# A nanobody interface with a bacterial SnoaL-like domain-containing protein

Target sequence: MDEPDPVQRLEDAINSHDPQRVADCFTPDYRSETPHRPAEGFTGSDRVLANWTAIFTRLPDLRAQVLRRATAGPELWSEWEMVGTGPDGTPVVMCGPVIMTTREGRIGWTRFYLSPVAAPASA

Starting nanobody (VHH) sequence: QLQLVESGGGLVQAGGSMRLSCAASGFTFSYITGWHRQAPGKQRELVAKIIFDGPYYDDSVKGRFTISRDNTKNTVYLQMNSLKVEDTAVYYCAALVKVNGRFYLYWGQGTQVTVSS

Predicted complex (target, then binder):
């Protein structure tokens, strides 16, 4: 009823810049799929912790925003934008959908399509 | 037409205060909005920015400057308190803007802030 949905919990965790809080959103046996970049798939919330520790170190001003969400059977679909500043001071933008399923309020599986926005052409 | 227009600069004595404004036309502030400054002979440097709703400050201005956004006026402000001579620079407003699915970084024309001792 008033339980925060897993998408909102994840958004809040990312914006806290606490990588343990991000990892706590996931099951220990969490499976991450990245179909557009298959080599980047992984298992385990310990990998979530390591990955987000590195992300926050590289992008200390990173913020995330969920644009919209929907359901398809047991799947929660959400569209994300993430924005920060790269090492040279230029904007870094990532966007795309994340498809997830949960067990007991924690994310057990995702299809993660978030990817960097291509550099814009000169105007 | 997409524009950022700064106002509010001028001459102020050290220890004084000044408020800069940056009004947007043709878009709304929803991604990165910030203030940079460039002193003579120096590179442009970040002063403060808002990413979505999160403000960030350069260490040299923390505690003295406050960035804010008024969505009803489509305007971003920089409140500058306890001004020092070292704050003398041209201040530029910048925004990351999404237009027809593409991201652009826009800059205003700049406004001069001169802090005299």
């Amino acid at each position: 009823m008033d339980e925060p949905d897993p998408v909102q919990r994840l958004e809040d965790a990312i914006n806290s810049h606490d990588p343990q809080r991000v990892a706590d959103c996931f099951t220990p046996d969490y499976r991450s799929e990245t179909p557009h970049r298959p080599a980047e798939g992984f298992t385990g919330s310990d990998r979530v912790l390591a990955n987000w520790t590195a992300i926050f170190t590289r992008l200390p001003d990173l913020r995330a925003q969920v644009l919209r969400r929907a359901t398809a059977g047991p799947e929660l679909w959400s569209e994300w934008e993430m924005v920060g500043t790269g090492p040279d001071g230029t904007p870094v933008v990532m966007c795309g959908p994340v498809i997830m399923t949960t067990r007991e309020g924690r994310i057990g599986w995702t299809r993660f399509y978030l990817s960097p926005v291509a550099a814009p052409a000169s105007a | 037409q997409l524009q950022l227009v700064e106002s509010g600069g001028g001459l102020v004595q050290a220890g004084g205060s000044m408020r800069l404004s940056c009004a947007a036309s043709g878009f709304t502030f929803s991604y990165i909005t910030g203030w940079h400054r460039q002193a003579p002979g120096k590179q442009r440097e970040l002063v403060a920015k808002i990413i979505f709703d999160g403000p960030y400050y350069d260490d040299s201005v923390k505690g003295r400057f406050t960035i804010s956004r008024d969505n009803t006026k489509n305007t971003v402000y920089l409140q500058m308190n306890s001004l020092k001579v070292e704050d003398t620079a041209v201040y530029y407003c910048a925004a990351l803007v999404k237009v027809n699915g593409r991201f652009y970084l826009y800059w205003g024309q700049g406004t001069q802030v001169t802090v005299s001792s």

The site spanned target strands bearing Arg63, Gln65, Glu81, Val83 and Val93, and loops bearing Asp61, Thr85, Pro91 and Val117. All three of the nanobody's complementarity-determining regions (CDRs) contacted it. Residues are numbered sequentially along each chain, not by an antibody scheme.

All structures were computed, and each effect was derived by comparing predicted interfaces, not by measurement. Each trial modified the best design so far, termed the reference.

## CDR1 and CDR3

Trial 1 introduced Y31N in CDR1, where Tyr31 had packed against target Glu81 and hydrogen-bonded to it. The substitution was predicted to be strongly destabilizing for binding. No reliable pose emerged, possibly because asparagine was too short to replace either interaction.

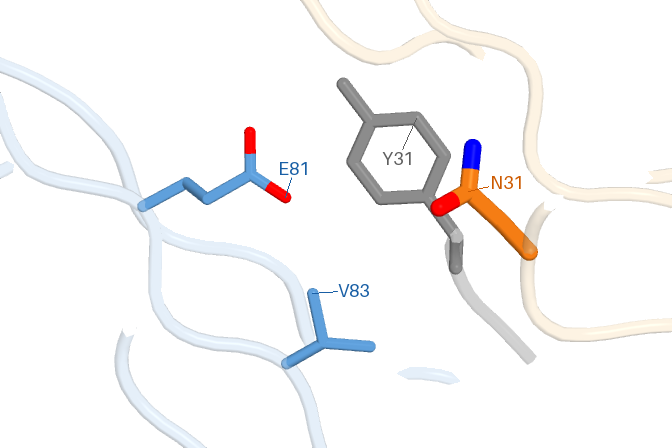
Y31N near target Glu81 and Val83, with the old side chain in gray, the new one in orange and target residues in blue. These views use one predicted model apiece and draw its polar contacts as dashes; the text goes by what most predictions agree on, which may be fewer bonds.

Trial 2 made R102W in CDR3, whose Arg102 had only grazed target Ala121. For modelled binding, R102W was very harmful. The variant could not be placed with confidence, and so marginal an original contact did not explain the loss.

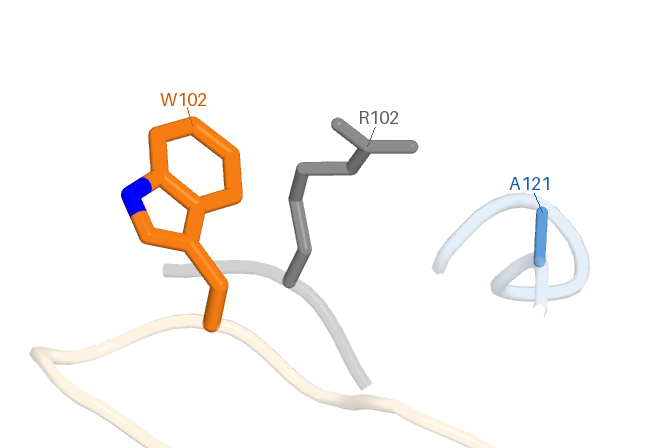
R102W beside target Ala121.

Trial 3 tested Y104R in CDR3, where Tyr104 had no persistent target contact. Y104R was predicted to disfavor complex formation. The arginine brushed target Pro120 and Ala121, while binder Tyr56 lost its hydrogen bond to target Asp61 and its packing against Arg63, suggesting an indirect effect on CDR2.

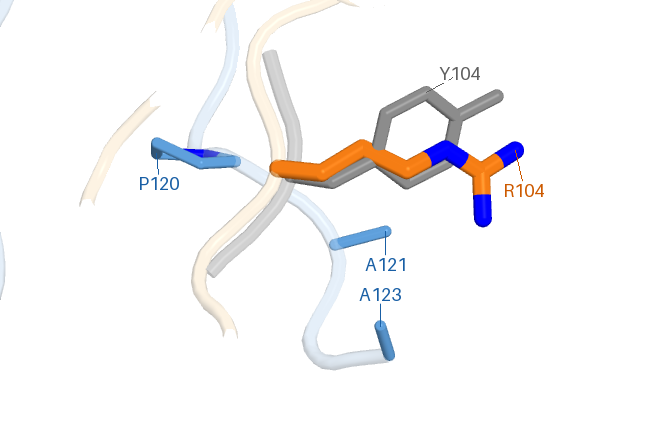
Y104R with target Pro120, Ala121 and Ala123.

## CDR2 and CDR1 on the target strands

Trial 4 combined F52W+Y56D in CDR2. Phe52 had covered target Arg63, Ala64, Gln65, Glu81 and Val83, while Tyr56 had lain against Asp61 and Arg63 and hydrogen-bonded to the Asp61 backbone. The variant was expected to lose affinity. Trp52 retained only Arg63 and Val83, and Asp56 made no lasting contact. Packing was also lost at binder Lys49 and Ile51 and gained at Leu46, Leu96 and Lys98. A poorly fitting indole or repulsion from target Asp61 could have been responsible, but the two were not separated.

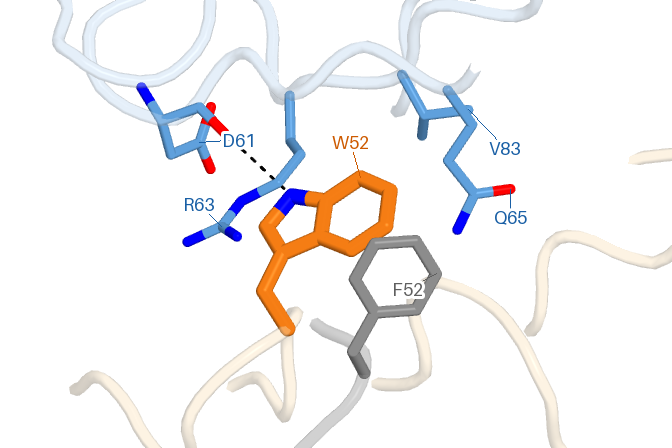
F52W with target Asp61, Arg63, Gln65 and Val83, the old binder superimposed on the new pose.

Trial 5 introduced I51E in CDR2, where Ile51 had rested on target Asp61, Arg63 and Val83. The computed effect on binding was severely destabilizing. No dependable pose was obtained; a carboxylate was probably ill suited to lie between an aspartate and a nonpolar valine.

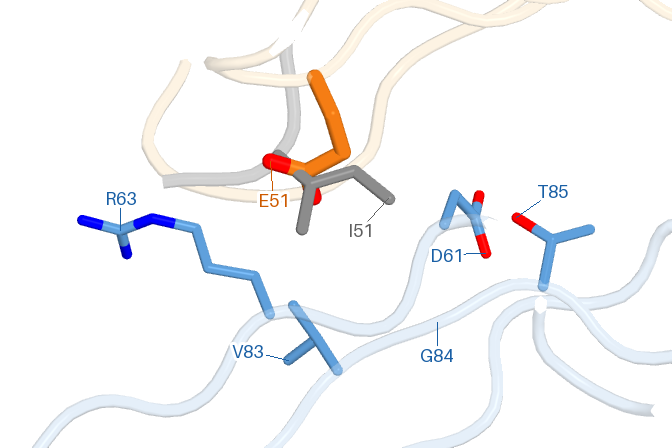
I51E with target Asp61, Arg63, Val83, Gly84 and Thr85.

Trial 6, still on the starting design, made S30R at a CDR1 serine without a steady target contact. For predicted binding, S30R was beneficial, and the variant became the reference. Arg30 formed a hydrogen bond with target Gln65 and a salt bridge with Glu81, its long cationic side chain apparently reaching partners that serine could not.

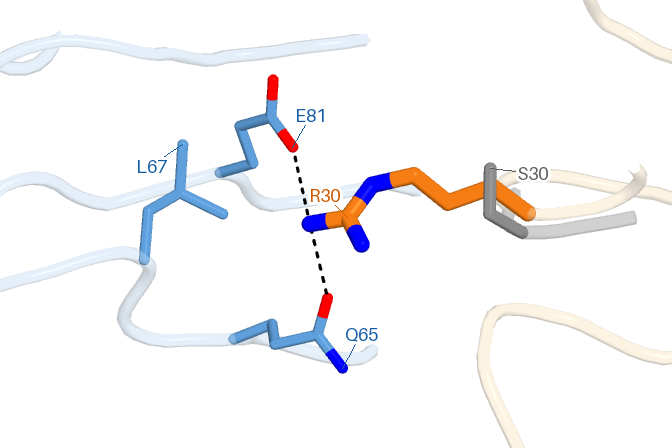
S30R with target Gln65, Leu67 and Glu81.

## The target loops and C-terminal tail

Trial 7 tested Y104F; in the new reference, binder Tyr104 lay against target Ala121 and Ala123. Y104F was predicted to leave complex formation essentially unaffected and was not retained. Phe104 kept the Ala121 contact. Together with Y104R, this suggested that the hydroxyl was dispensable and that an aromatic ring suited the position better than a charge.

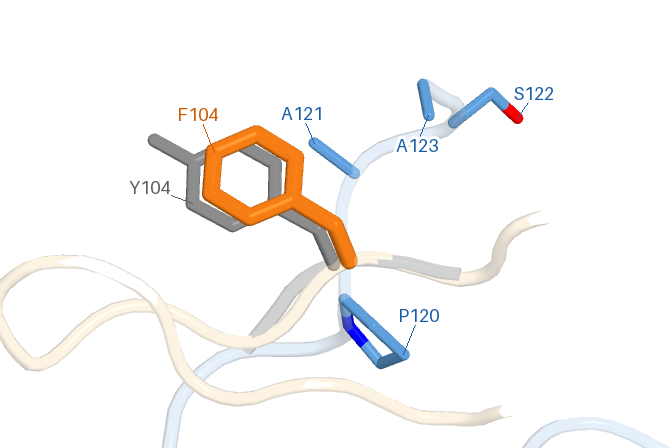
Y104F beside target Pro120 through Ala123.

Trial 8 introduced L96W in CDR3, where Leu96 had contacted target Pro91 and Pro120. The variant was expected to lose substantial affinity. Trp96 met target Thr90 and Pro91, and the pose shifted. Binder Ile32 gained target Thr85, but Tyr31 lost its packing on Glu81, Lys98 its salt bridge to Glu81, and Phe103 its contact with Val117. The bulky indole had probably displaced the nanobody.

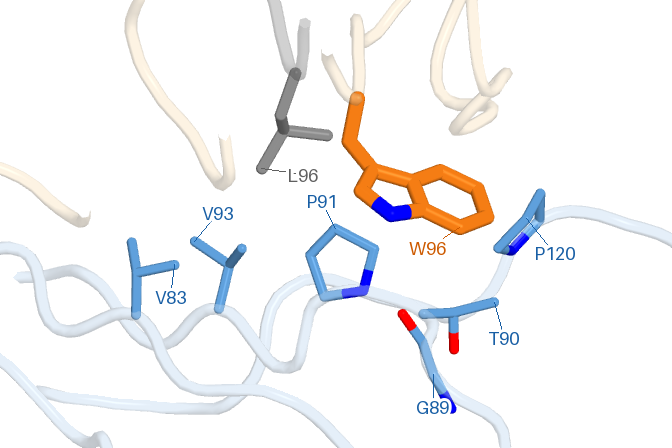
L96W with target Val83, Gly89, Thr90, Pro91, Val93 and Pro120.

Trial 9 combined Y56F+L105I. In CDR2, Tyr56 had packed against target Asp61 and hydrogen-bonded to its backbone; in CDR3, Leu105 had formed backbone-to-backbone hydrogen bonds with target Ala121 and Ala123. The pair was predicted to be stabilizing for binding and was carried forward. Phe56 kept the packing without the hydrogen bond, while Ile105 preserved the backbone bonds and added contacts with target Pro91 and Pro120. This nonpolar packing plausibly helped, although neither substitution was tested alone.

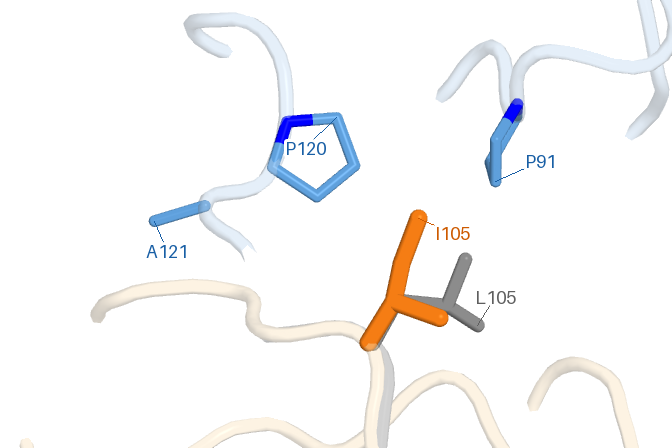
L105I with target Pro91, Pro120 and Ala121.

## The charged residues and the interface edge

Trial 10 made G54A in CDR2, where Gly54 had scarcely reached target Arg63. G54A was beneficial for modelled binding and joined the reference. Ala54 packed against Arg63, so the added methyl group may have filled a small gap while also restricting the loop's flexibility.

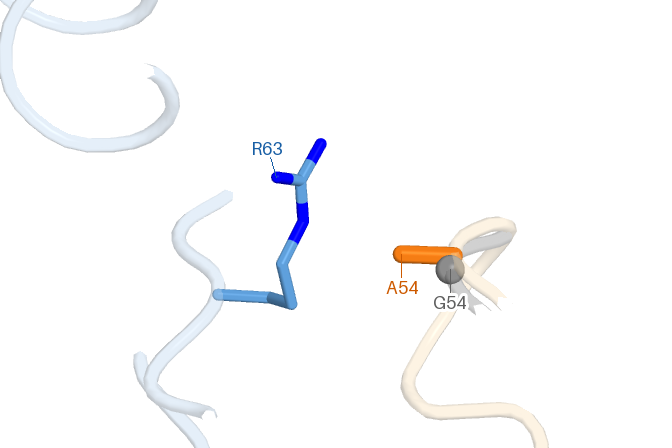
G54A beside target Arg63.

Trial 11 combined Y31R+F56K. Binder Tyr31 had supplied packing and a hydrogen bond to target Glu81, and Phe56 had rested on target Asp61 and Arg63. The pair was predicted to strongly disfavor complex formation. Arg31 formed a salt bridge with Glu81 and contacted Val83, but binder Lys98 lost its own bridge to Glu81, and Lys56 only skimmed Asp61. Crowding of positive charges around Glu81, loss of aromatic packing, or both may have contributed.

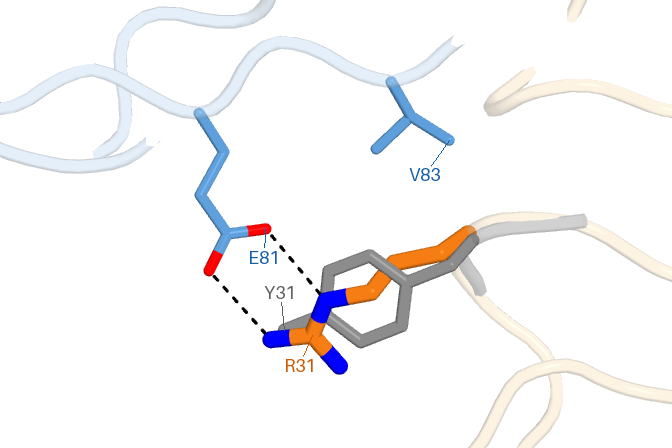
Y31R with target Glu81 and Val83.

Trial 12 tested Y106I in CDR3, where Tyr106 had contacted target Ala123. The variant was expected to keep roughly the affinity of the reference and was not adopted. Ile106 made the same contact, which apparently did not require a ring.

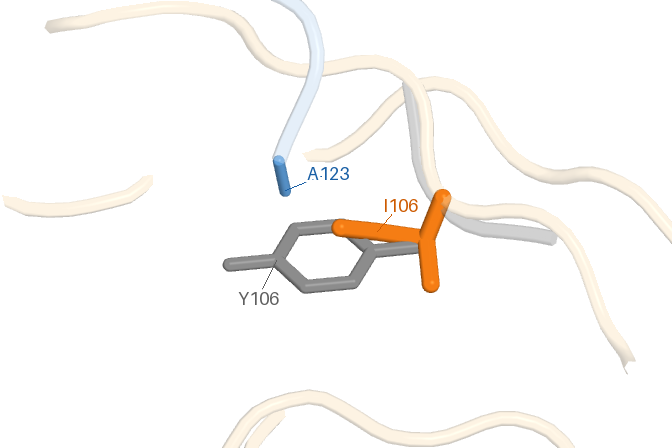
Y106I beside target Ala123.

## CDR2 between Asp61 and Val83

Trial 13 introduced K49F. Binder Lys49 had packed against target Asp61, formed a salt bridge with it and hydrogen-bonded to Thr85. The substitution was computed to be highly destabilizing for binding. Phe49 retained only the packing; binder Ile51 gained target Gly84, and Phe52 lost Glu81. The likely cause was the loss of polar interactions that a phenyl ring cannot supply.

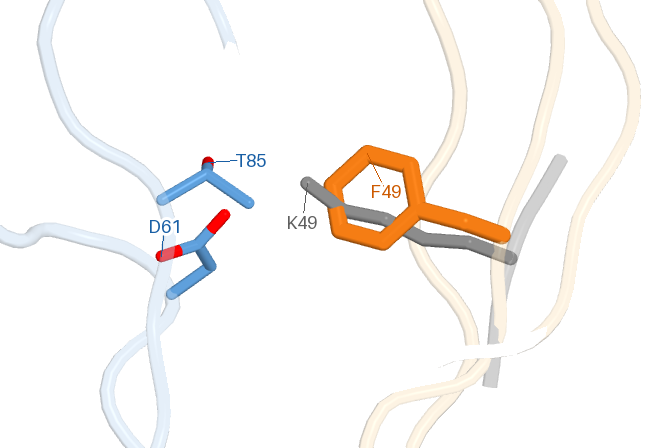
K49F with target Asp61 and Thr85.

Trial 14 made I51N, replacing the isoleucine seated on target Asp61, Arg63 and Val83. For predicted binding, I51N was very harmful. Asn51 hydrogen-bonded to the Asp61 and Val83 backbones and still contacted Arg63 and Val83. Binder Tyr31 gained target Val83, but Ile32 lost Pro91, and Phe52 lost Ala64 and Glu81. The new bonds probably failed to repay the cost of burying a polar amide.

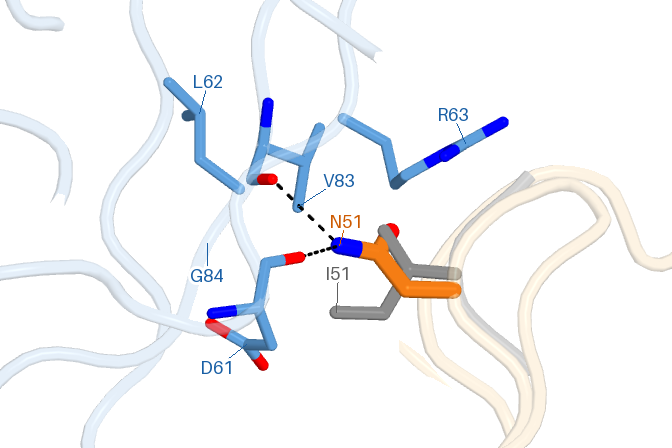
I51N with target Asp61, Leu62, Arg63, Val83 and Gly84.

Trial 15 shortened the same isoleucine with I51A. This was predicted to disfavor complex formation, though less severely than I51N. Ala51 reached only target Arg63, and again binder Tyr31 gained Val83 while Ile32 lost Pro91. Alanine presumably avoided the polar penalty but left the space underfilled.

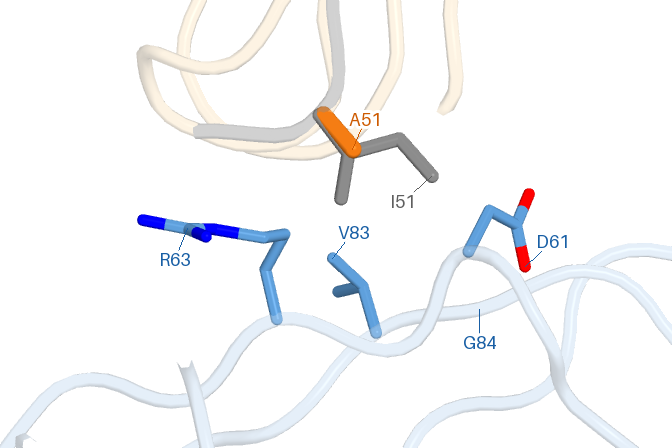
I51A with target Asp61, Arg63, Val83 and Gly84.

Trial 16 combined I51M+F103M. Ile51 had the contacts described above, while Phe103 in CDR3 had covered target Val93, Val117 and Pro120 and shared a backbone hydrogen bond with Ala121. The variant was expected to lose affinity. Both methionines preserved these contacts, and Met51 added target Gly84. Binder Tyr31 and Phe52 gained target Val83 and Met82, respectively, whereas Ile32 and Lys49 lost packing on Pro91 and Asp61. The contacts did not clearly explain the result; greater side-chain flexibility at either position was one possibility.

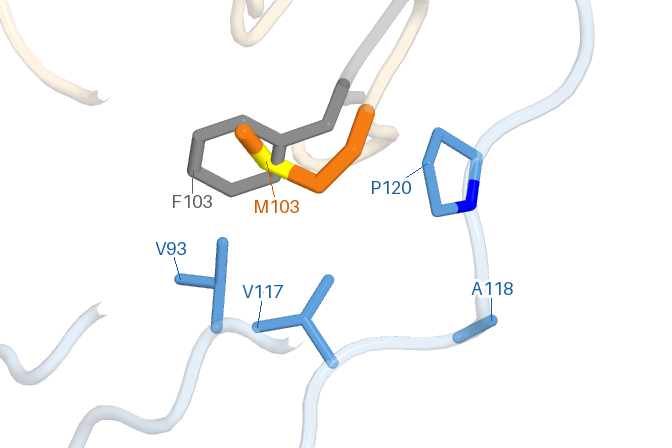
F103M with target Val93, Val117, Ala118 and Pro120.

## The whole interface

The best design carried S30R+G54A+Y56F+L105I. Its interface was confidently modelled, and its predicted binding was far better than that of the starting nanobody.

Final sequence: QLQLVESGGGLVQAGGSMRLSCAASGFTFRYITGWHRQAPGKQRELVAKIIFDAPFYDDSVKGRFTISRDNTKNTVYLQMNSLKVEDTAVYYCAALVKVNGRFYIYWGQGTQVTVSS

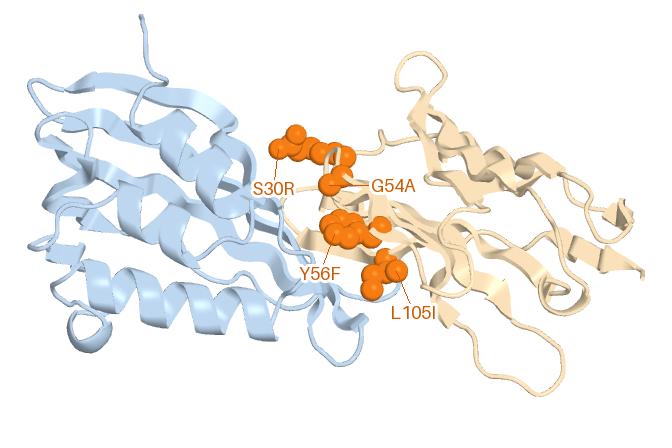
The final complex, with the target in pale blue, the binder in pale orange and side chains that differ from the start as orange spheres.

The predictions favored a nonpolar center flanked by matched charges. At the center, binder Ile32, Ile51 and Phe52 covered target Val83, with isoleucine preferred at position 51 over smaller or polar residues. Around it, binder Lys49 paired with target Asp61 and Thr85, while Arg30, Tyr31 and Lys98 engaged Glu81. Alanine at position 54 and an aromatic ring at 56 suited target Arg63. In CDR3, nonpolar Leu96, Phe103 and Ile105 covered the target's Pro91, Val93, Val117 and Pro120, with backbone hydrogen bonds holding the tail. Positions 104 and 106 tolerated phenylalanine and isoleucine, respectively.

The predictions argued against tryptophan at binder positions 96 or 102, asparagine at 31, phenylalanine at 49 and arginine at 104. Arginine at 31, tryptophan at 52, charges at 56 and methionine at 51 or 103 were disfavored only as parts of pairs. Overall, added contacts tended to be favored when they left the existing packing and salt bridges intact.